# Fitting a nanobody to a bacterial ABC transporter related protein

How does a binder cover a greasy surface with charges scattered around it? Burying hydrocarbon is favorable, but a charged group stripped of water needs a partner. That is the problem at this site on a bacterial ABC transporter related protein, where leucine, methionine and aromatic rings lie among arginines and an aspartate.

The target sequence: MLRVEGLWFAYPRREPTLRDISLHARAGESLCLLGPNGTGKTTLLRCILGVSPPMRGSVRLAGKDLRRLGARDRGHLVAYVPQAGETPFAFQVRDLVLMGRIPYLGCGRSPTREDHRAVESALDELGIRPLANRRFNELSGGERQLTLLARALAQDARVLVLDEPTANLDYGNQIKVLRAVRSLSGRGYTVVMSSHFPNHAFLASSRVLLLRDGTLLADGPPEEVVTGERLTDLYQASVRVVAASERGQEDKEIRVCVPVLG

The starting nanobody: QVQLQESGGGLVQAGGSLRLSCAASGSISSFDVTGWYRQAPGKQRELVAHSILSANLYYADSVKGRFTISRDNAKNTVYLQMNSLKPEDTAVYYCNAMKLRPFGEFEEYWGQGTQVTVSS

Computed backbone of the complex, before any changes:
Amino acid sequence: MLRVEGLWFAYPRREPTLRDISLHARAGESLCLLGPNGTGKTTLLRCILGVSPPMRGSVRLAGKDLRRLGARDRGHLVAYVPQAGETPFAFQVRDLVLMGRIPYLGCGRSPTREDHRAVESALDELGIRPLANRRFNELSGGERQLTLLARALAQDARVLVLDEPTANLDYGNQIKVLRAVRSLSGRGYTVVMSSHFPNHAFLASSRVLLLRDGTLLADGPPEEVVTGERLTDLYQASVRVVAASERGQEDKEIRVCVPVLG
Amino acid sequence: QVQLQESGGGLVQAGGSLRLSCAASGSISSFDVTGWYRQAPGKQRELVAHSILSANLYYADSVKGRFTISRDNAKNTVYLQMNSLKPEDTAVYYCNAMKLRPFGEFEEYWGQGTQVTVSS
Repeated sequence: MLRVEGLWFAYPRREPTLRDISLHARAGESLCLLGPNGTGKTTLLRCILGVSPPMRGSVRLAGKDLRRLGARDRGHLVAYVPQAGETPFAFQVRDLVLMGRIPYLGCGRSPTREDHRAVESALDELGIRPLANRRFNELSGGERQLTLLARALAQDARVLVLDEPTANLDYGNQIKVLRAVRSLSGRGYTVVMSSHFPNHAFLASSRVLLLRDGTLLADGPPEEVVTGERLTDLYQASVRVVAASERGQEDKEIRVCVPVLG
Repeated sequence: QVQLQESGGGLVQAGGSLRLSCAASGSISSFDVTGWYRQAPGKQRELVAHSILSANLYYADSVKGRFTISRDNAKNTVYLQMNSLKPEDTAVYYCNAMKLRPFGEFEEYWGQGTQVTVSS
């Protein structure tokens, strides 16, 4: 579904930000791109989205080379969920979500009844239908993030790319967003999510890629990739990974990253 | 490189009308949002009206029923028809346009502004 082969990228007059990146994702996989800020996570996501042309290598979406795709065709294959932030505009939630339908707009760029149904379905899916007439700038950070996710759902693309989707959210809203992401991968979407919080890899992904200094250090299931040794090296801080279960649920083991403060 | 240029501002008496124009150097049919903002002296810039995907119109409560946003794709121009003007409508009016990039980010464009003064 997604294939990146021999990818190199540099900003003009700069050293390469990405160095020989190769990865692939099958349909329905959820990938967590994990690493500290400044390691090239966002740059890699921009290359996958076709926003940043690589120096070398290729990106394929559903077998199609990104270089042979126009913007409309890319919009049917990949949807991007940015980190929610301050916006100067006061769009209603339904209108912002409707903008996910731009790849489907015909001559005259007017939305159809089908486009409005896609909006309603996306809002219902994420449990934010009651917010439809609220103004985006009046929402909490979590509500904003879910709205941006709904916009991507309304696009009905095959691959969802999320750049730090829980950043700047309180704990409860982080859980809501992660639950939504996990539900989407369970429904067959291919998901690529960046995060710098190691526990997100165990909570919402089937595969983890560790990125440092523009190179992939590891690629595999979370339980194989996310180890105390690797996290300690990656973040330059002592971290352990422990297996745990709740009382009364001893048959359900989870893995947790625990910082070592002293 | 798209540029927006407002015109049509000026001095008008209360109860009068003005029509602001915003000419674009490129095709306005490529924008997903077009709109108008205003800024009165000593106040922050506020949204007056916008059109989303050529269909979904929004107006600030203070201008609803008095102002109408429209566009002429052949002339690459966005309009703001302002009727029943009041002294509190006095401000610099800015044209705004936005294009949603295929990956969710907005490209935002602003005009230089045109002064509207409403005298009593």

Every structure and binding outcome here is a computational prediction, not a measurement. Numbering runs sequentially along each chain and follows no antibody scheme. Each round changes the parent, the best design so far, and substitutions are always in the binder.

## The surface around Phe91 and Ile102 of the target

Round one puts tyrosine in place of Phe31, tryptophan in place of Asp32, isoleucine in place of Leu53 and phenylalanine in place of Tyr58. Phe31 has no steady contact, and Asp32 grazes the target's Ile102. Leu53 rests on the target's Leu98, Ile102, Leu105 and Pro111, while Tyr58 hydrogen-bonds to its Arg135.

The modelled interaction gets weaker. Trp32 reaches the target's Ile102 and Leu105, but Ile53 trades Ile102 for Met99, and Phe58 can only lean on Arg135. The lost hydrogen bond may contribute, though four changes blur the cause.

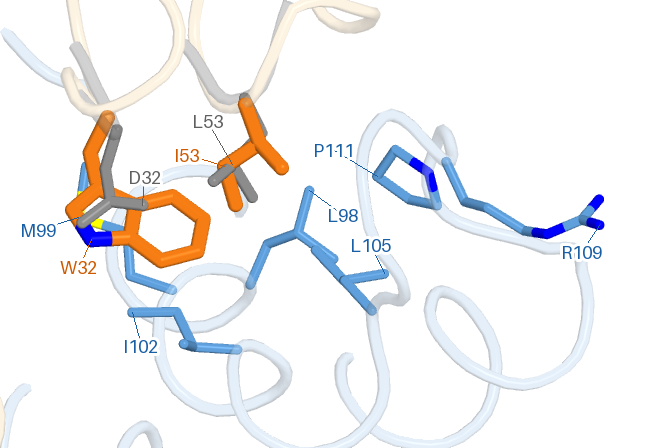
Isoleucine replaces Leu53 and tryptophan replaces Asp32 near the target's Ile102 and Leu105, with old side chains gray, new ones orange and target residues blue. Only one of the repeated predictions is pictured each time, with dashes for its possible hydrogen bonds; the description keeps to bonds found in a majority of the models.

Next come glutamine in place of Ser29, tryptophan in place of both Val33 and His50, and phenylalanine in place of Leu100. Ser29 has no lasting contact, Val33 and His50 press on the target's Phe91, and Leu100 meets its Met99, Ile102 and Arg151.

This is predicted to weaken binding greatly, and no reliable pose emerges. Two tryptophans may be too much bulk beside Phe91.

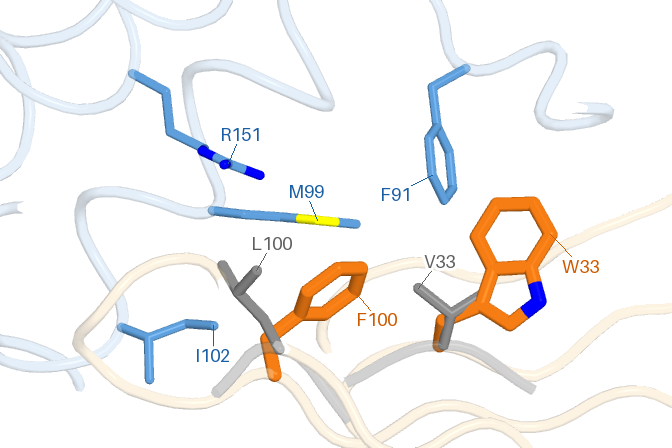
Phenylalanine replaces Leu100 and tryptophan replaces Val33, with the target's Phe91, Met99, Ile102 and Arg151.

## The CDR3 loop and its neighbors

Round three tries tryptophan in place of Gly104, which brushes the target's Tyr80, Pro82 and Arg151.

Predicted binding is essentially unchanged. The ring settles against the target's Pro82, Leu96, Leu148 and Arg151, while the binder's Leu100 loses Arg151. Gain and loss may simply cancel.

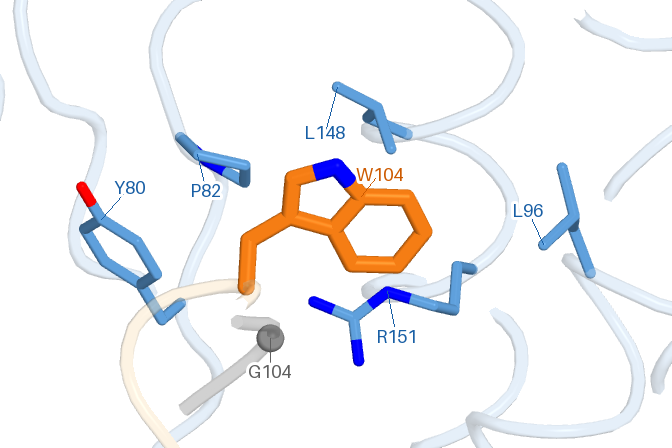
Tryptophan replaces Gly104 among the target's Pro82, Leu96, Leu148 and Arg151.

Now take lysine in place of Arg101, leucine in place of Phe103, arginine in place of Phe106 and aspartate in place of Glu108. Arg101 has no steady partner, and Glu108 skims the target's Pro88. Phe103 lies on the target's Leu49, Val51 and Tyr80, and Phe106 on its Phe89, Phe91, Leu96 and Met99.

Again the modelled interaction holds about level. Leu103 keeps the old contacts and adds the target's Arg46. Arg106 lies along its Thr87 and Phe89 and hydrogen-bonds to the Pro88 backbone, perhaps offsetting the packing it gives up.

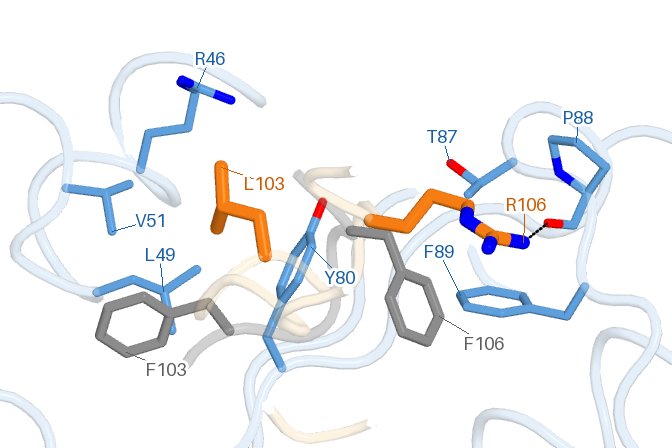
Leucine replaces Phe103 and arginine replaces Phe106, with the target's Arg46, Tyr80, Pro88 and Phe89.

Round five brings leucine in place of Ile28, isoleucine in place of Asn56, tyrosine in place of Leu100 and aspartate in place of Phe103. Ile28 has no steady contact, and Asn56 hydrogen-bonds to the target's Asp95. Leu100 and Phe103 pack as before, beside the target's Arg151 and Tyr80 respectively.

The modelled interaction gets stronger, and this design becomes the parent. Tyr100 keeps the leucine's packing and adds a hydrogen bond to the target's Arg151. Asp103 forms a salt bridge with its Arg46 and still touches Tyr80, while Ile56 gives up the bond to Asp95. Pairing with the arginines plausibly drives the gain, though no substitution is isolated.

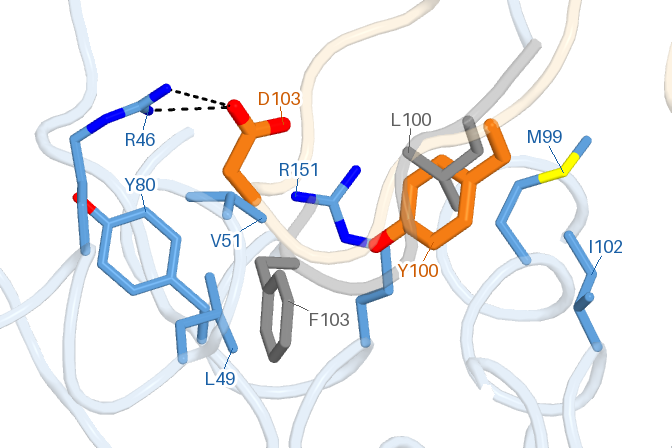
Aspartate replaces Phe103 and tyrosine replaces Leu100, with the target's Arg46, Tyr80, Met99 and Arg151.

On this parent, we have valine in place of His50, phenylalanine in place of Tyr100 and isoleucine in place of Glu108. His50 touches the target's Phe91, Tyr100 bonds to its Arg151, and Glu108 has no regular partner.

Predicted binding weakens sharply. Val50 still meets the target's Phe91 and Ile108 finds Phe89, but Phe100 retains only Ile102, and the binder's Phe106 leaves Phe91. The binder's Gly104 backbone now bonds to Arg151, apparently too little to compensate.

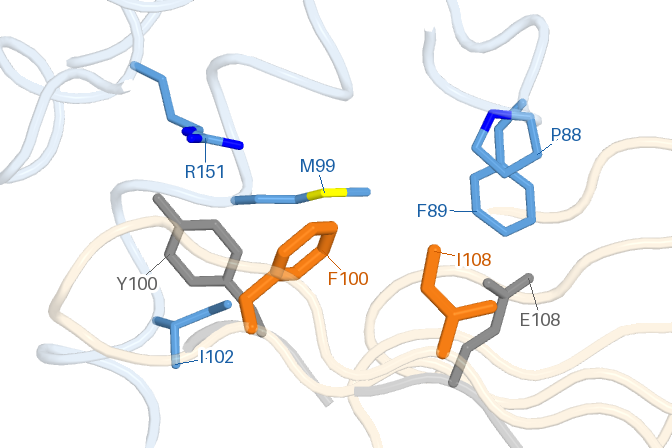
Phenylalanine replaces Tyr100 and isoleucine replaces Glu108, with the target's Phe89, Ile102 and Arg151.

Round seven uses tyrosine in place of Ile52, aspartate in place of Arg101 and arginine in place of Glu105. Ile52 sits against the target's Phe91 and Asp95, Arg101 is near the like charge of its Arg46, and Glu105 grazes its Glu86.

The modelled interaction gets much weaker, with no trustworthy pose. The charge reversals look sensible on paper, so crowding by Tyr52 is a suspect, but an unproven one.

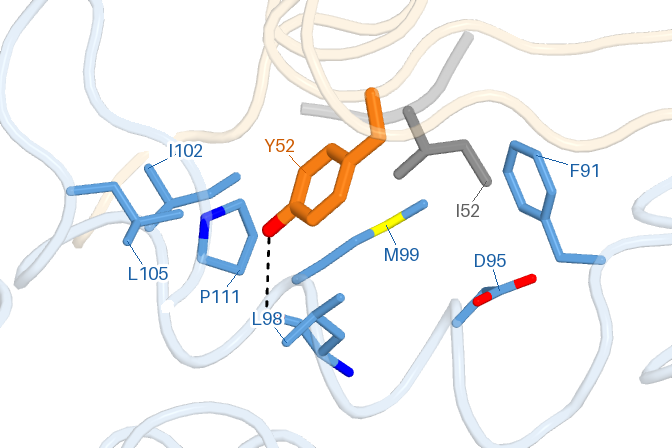
Tyrosine replaces Ile52 near the target's Phe91, Asp95 and Met99.

Then consider valine in place of Ile56, and aspartate in place of both Tyr100 and Glu108. Ile56 lightly touches the target's Asp95, Leu98 and His116, Tyr100 spans its Met99, Ile102 and Arg151, and Glu108 has no stable contact.

A large weakening is predicted. Val56 meets the target's Pro111, and Asp100 makes a salt bridge with Arg151 but loses Ile102. The binder's Ile52 and Phe106 both come off Phe91. A charge pair seems a poor exchange for that hydrophobic cover.

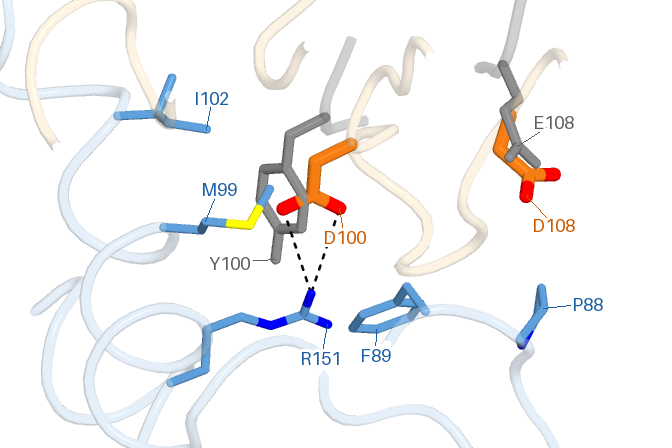
Aspartate replaces Tyr100 and Glu108, with the target's Pro88, Met99, Ile102 and Arg151.

Round nine sets arginine in place of Tyr58, proline in place of Tyr100, and alanine in place of both Asp103 and Gly104. In this parent, Tyr58 hydrogen-bonds to the target's Gln92 and Asp95. Tyr100 and Asp103 hold its Arg151 and Arg46, and Gly104 brushes Tyr80 and Arg151.

The combination is predicted to weaken binding. Arg58 pairs with the target's Asp95 but approaches its positive Arg94. Pro100 has no steady contact, and Ala103 merely rests on the target's Leu49. Losing both arginine pairings probably outweighs the new bridge.

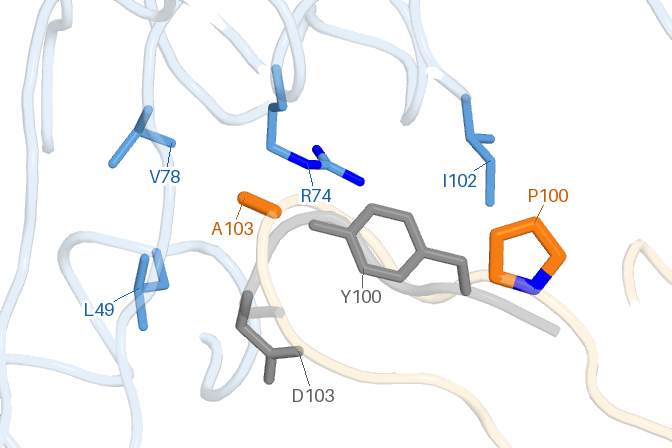
Alanine replaces Asp103 and proline replaces Tyr100, with the old binder overlaid on the new pose near the target's Leu49 and Ile102.

## Where the binder meets the target's Phe91 and Met99

Round ten combines tryptophan in place of His50, threonine in place of Leu53, leucine in place of Tyr100 and valine in place of Phe106. His50 and Phe106 share the target's Phe91, Leu53 covers its Leu98 patch, and Tyr100 lies across its Met99 and Ile102.

Modelled binding becomes far weaker, and the pose is uncertain. With so much packing disturbed together, we cannot single out a cause.

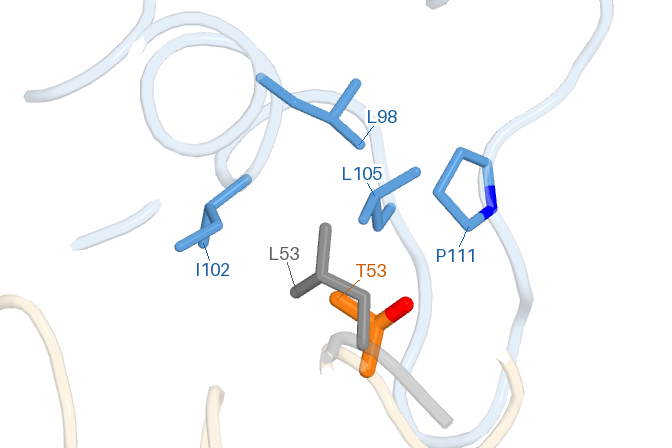
Threonine replaces Leu53, with the variant overlaid on the earlier pose beside the target's Leu98, Ile102, Leu105 and Pro111.

What about isoleucine in place of Phe106, alone? The ring contacts the target's Phe91, Leu96 and Met99.

The modelled interaction gets much weaker. Ile106 reaches only the target's Phe89, and the binder's Tyr100 loses its bond to Arg151. The shorter, branched chain probably cannot fill the ring's space. Arginine was tolerated here in round four, but on another parent, with other changes and a hydrogen bond of its own.

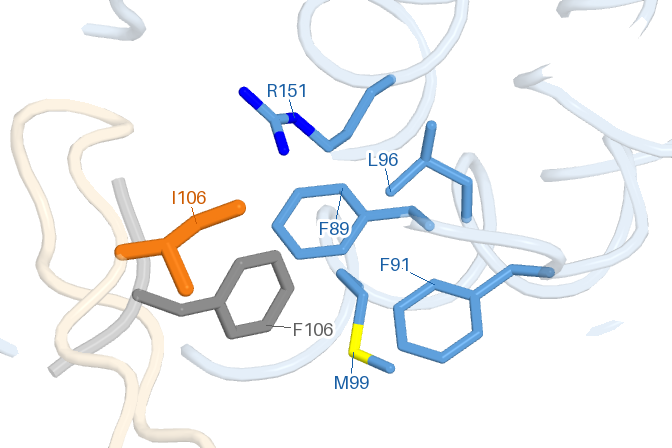
Isoleucine replaces Phe106, with the target's Phe89, Phe91, Leu96 and Met99.

## CDR2 and the surrounding loops

Round twelve puts aspartate in place of Tyr58, which packs against and hydrogen-bonds to the target's Gln92 and Asp95.

This is predicted to strengthen binding, so it carries forward. Asp58 forms a salt bridge with the target's Arg135, as the binder's Tyr59 backbone bonds to that same arginine and its framework Leu47 meets the target's Ala90. These gains apparently outweigh repulsion from the target's nearby Asp95.

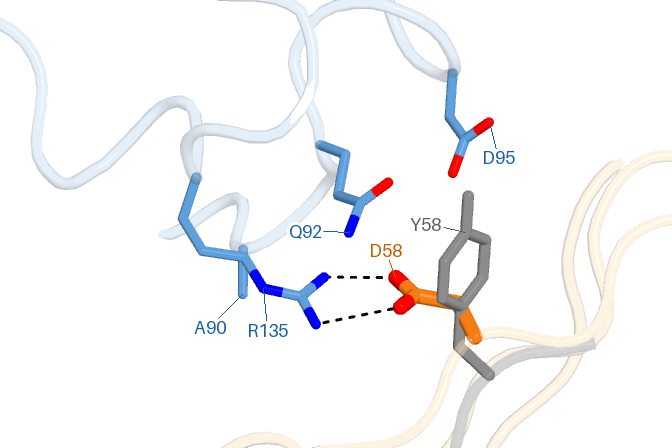
Aspartate replaces Tyr58 among the target's Ala90, Gln92, Asp95 and Arg135.

Next are valine in place of Thr34, serine in place of Ala55 and glycine in place of Glu105. Only Ala55 has a steady contact, with the target's Ser110.

The modelled interaction gets stronger, giving a new parent. Ser55 just grazes the target's Ser110 and Pro111, and the other two still have no steady partner. The contacts do not explain this gain.

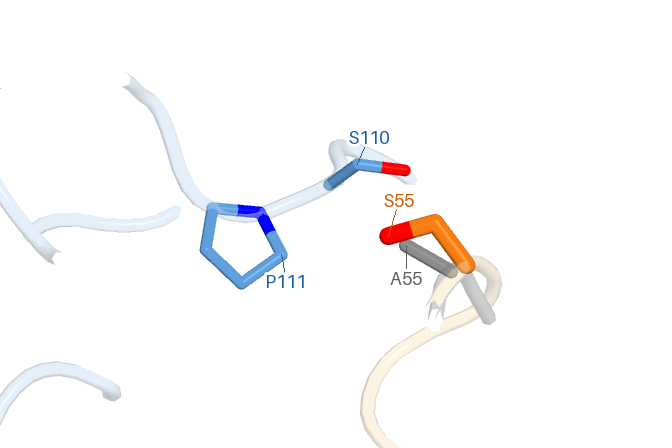
Serine replaces Ala55 beside the target's Ser110 and Pro111.

Round fourteen has alanine in place of Leu53, leucine in place of Asp58, phenylalanine in place of Tyr100 and glycine in place of Asp103. Leu53 covers its usual patch, and the others bond to the target's Arg135, Arg151 and Arg46, respectively.

Predicted binding falls steeply, leaving no dependable pose. Removing those polar groups while shrinking the leucine likely leaves too little to hold the binder.

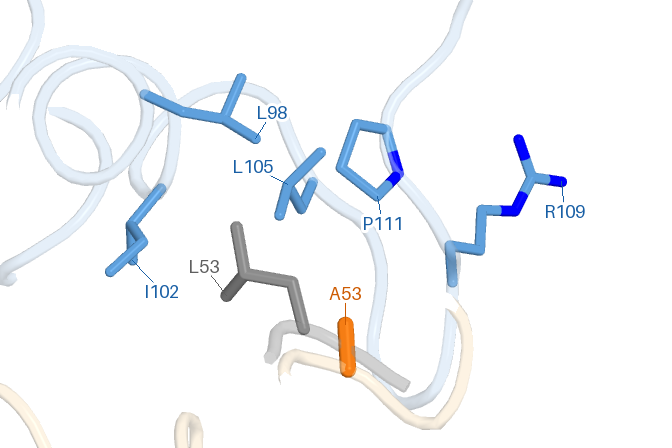
Alanine replaces Leu53, with the variant overlaid on the earlier pose near the target's Leu98, Ile102, Leu105 and Pro111.

Round fifteen tries only glutamate in place of Leu53, which nestles among the target's Leu98, Ile102, Leu105 and Pro111.

This is predicted to weaken binding severely. Glu53 keeps only Leu105. The binder's Ile52 slips from the target's Phe91 to Met99, and its Tyr100 loses Met99 and the Arg151 bond. A carboxylate probably resists burial in this greasy patch and unsettles the wider interface.

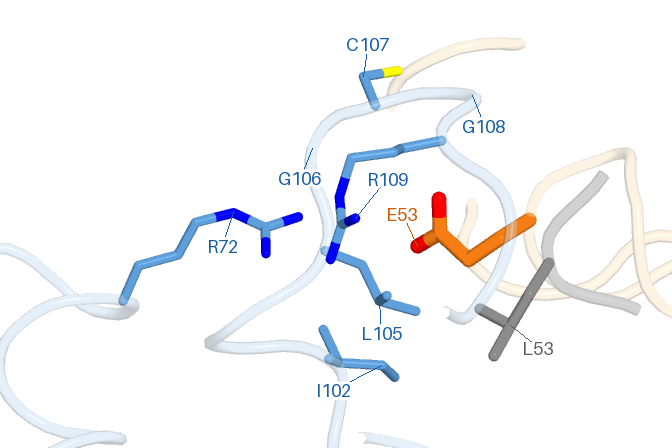
Glutamate replaces Leu53 near the target's Ile102, Leu105 and Arg109.

## The interface as a whole

The best design comes from round thirteen and also carries the substitutions of rounds five and twelve. Its modelled interaction is far stronger than the starting design's, and its pose is predicted with confidence.

Its sequence: QVQLQESGGGLVQAGGSLRLSCAASGSLSSFDVVGWYRQAPGKQRELVAHSILSSILDYADSVKGRFTISRDNAKNTVYLQMNSLKPEDTAVYYCNAMKYRPDGGFEEYWGQGTQVTVSS

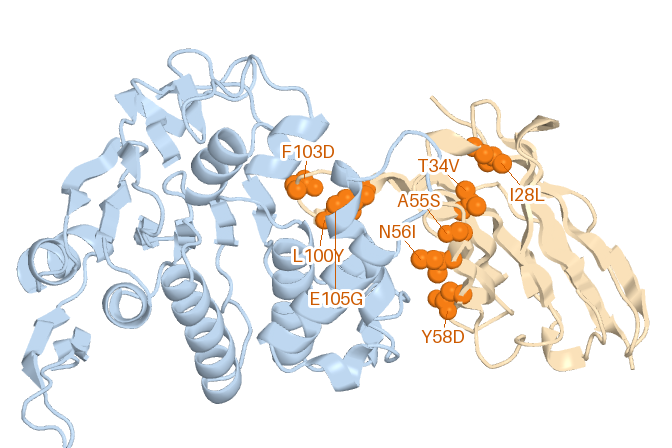
The final complex, with the target pale blue, the binder pale orange and side chains that differ from the start as orange spheres.

The predictions favor a hydrophobic center. The binder's Leu53 covers the target's Leu98, Ile102, Leu105 and Pro111, and its Phe106 fits against Phe89, Phe91, Leu96 and Met99. Binder residues Val33, His50, Ile52 and Met98 also surround Phe91.

Around that center, they favor partners for the target's arginines: aspartate at binder position 58 for Arg135, aspartate at 103 for Arg46, and tyrosine at 100, which both packs and hydrogen-bonds, for Arg151. Of these, only Asp58 is tested alone.

They argue against a negative charge at binder position 53 or a short, branched chain at 106. Less certainly, they also disfavor large rings at 33, 50 and 52, and giving up Tyr100, even for a salt bridge.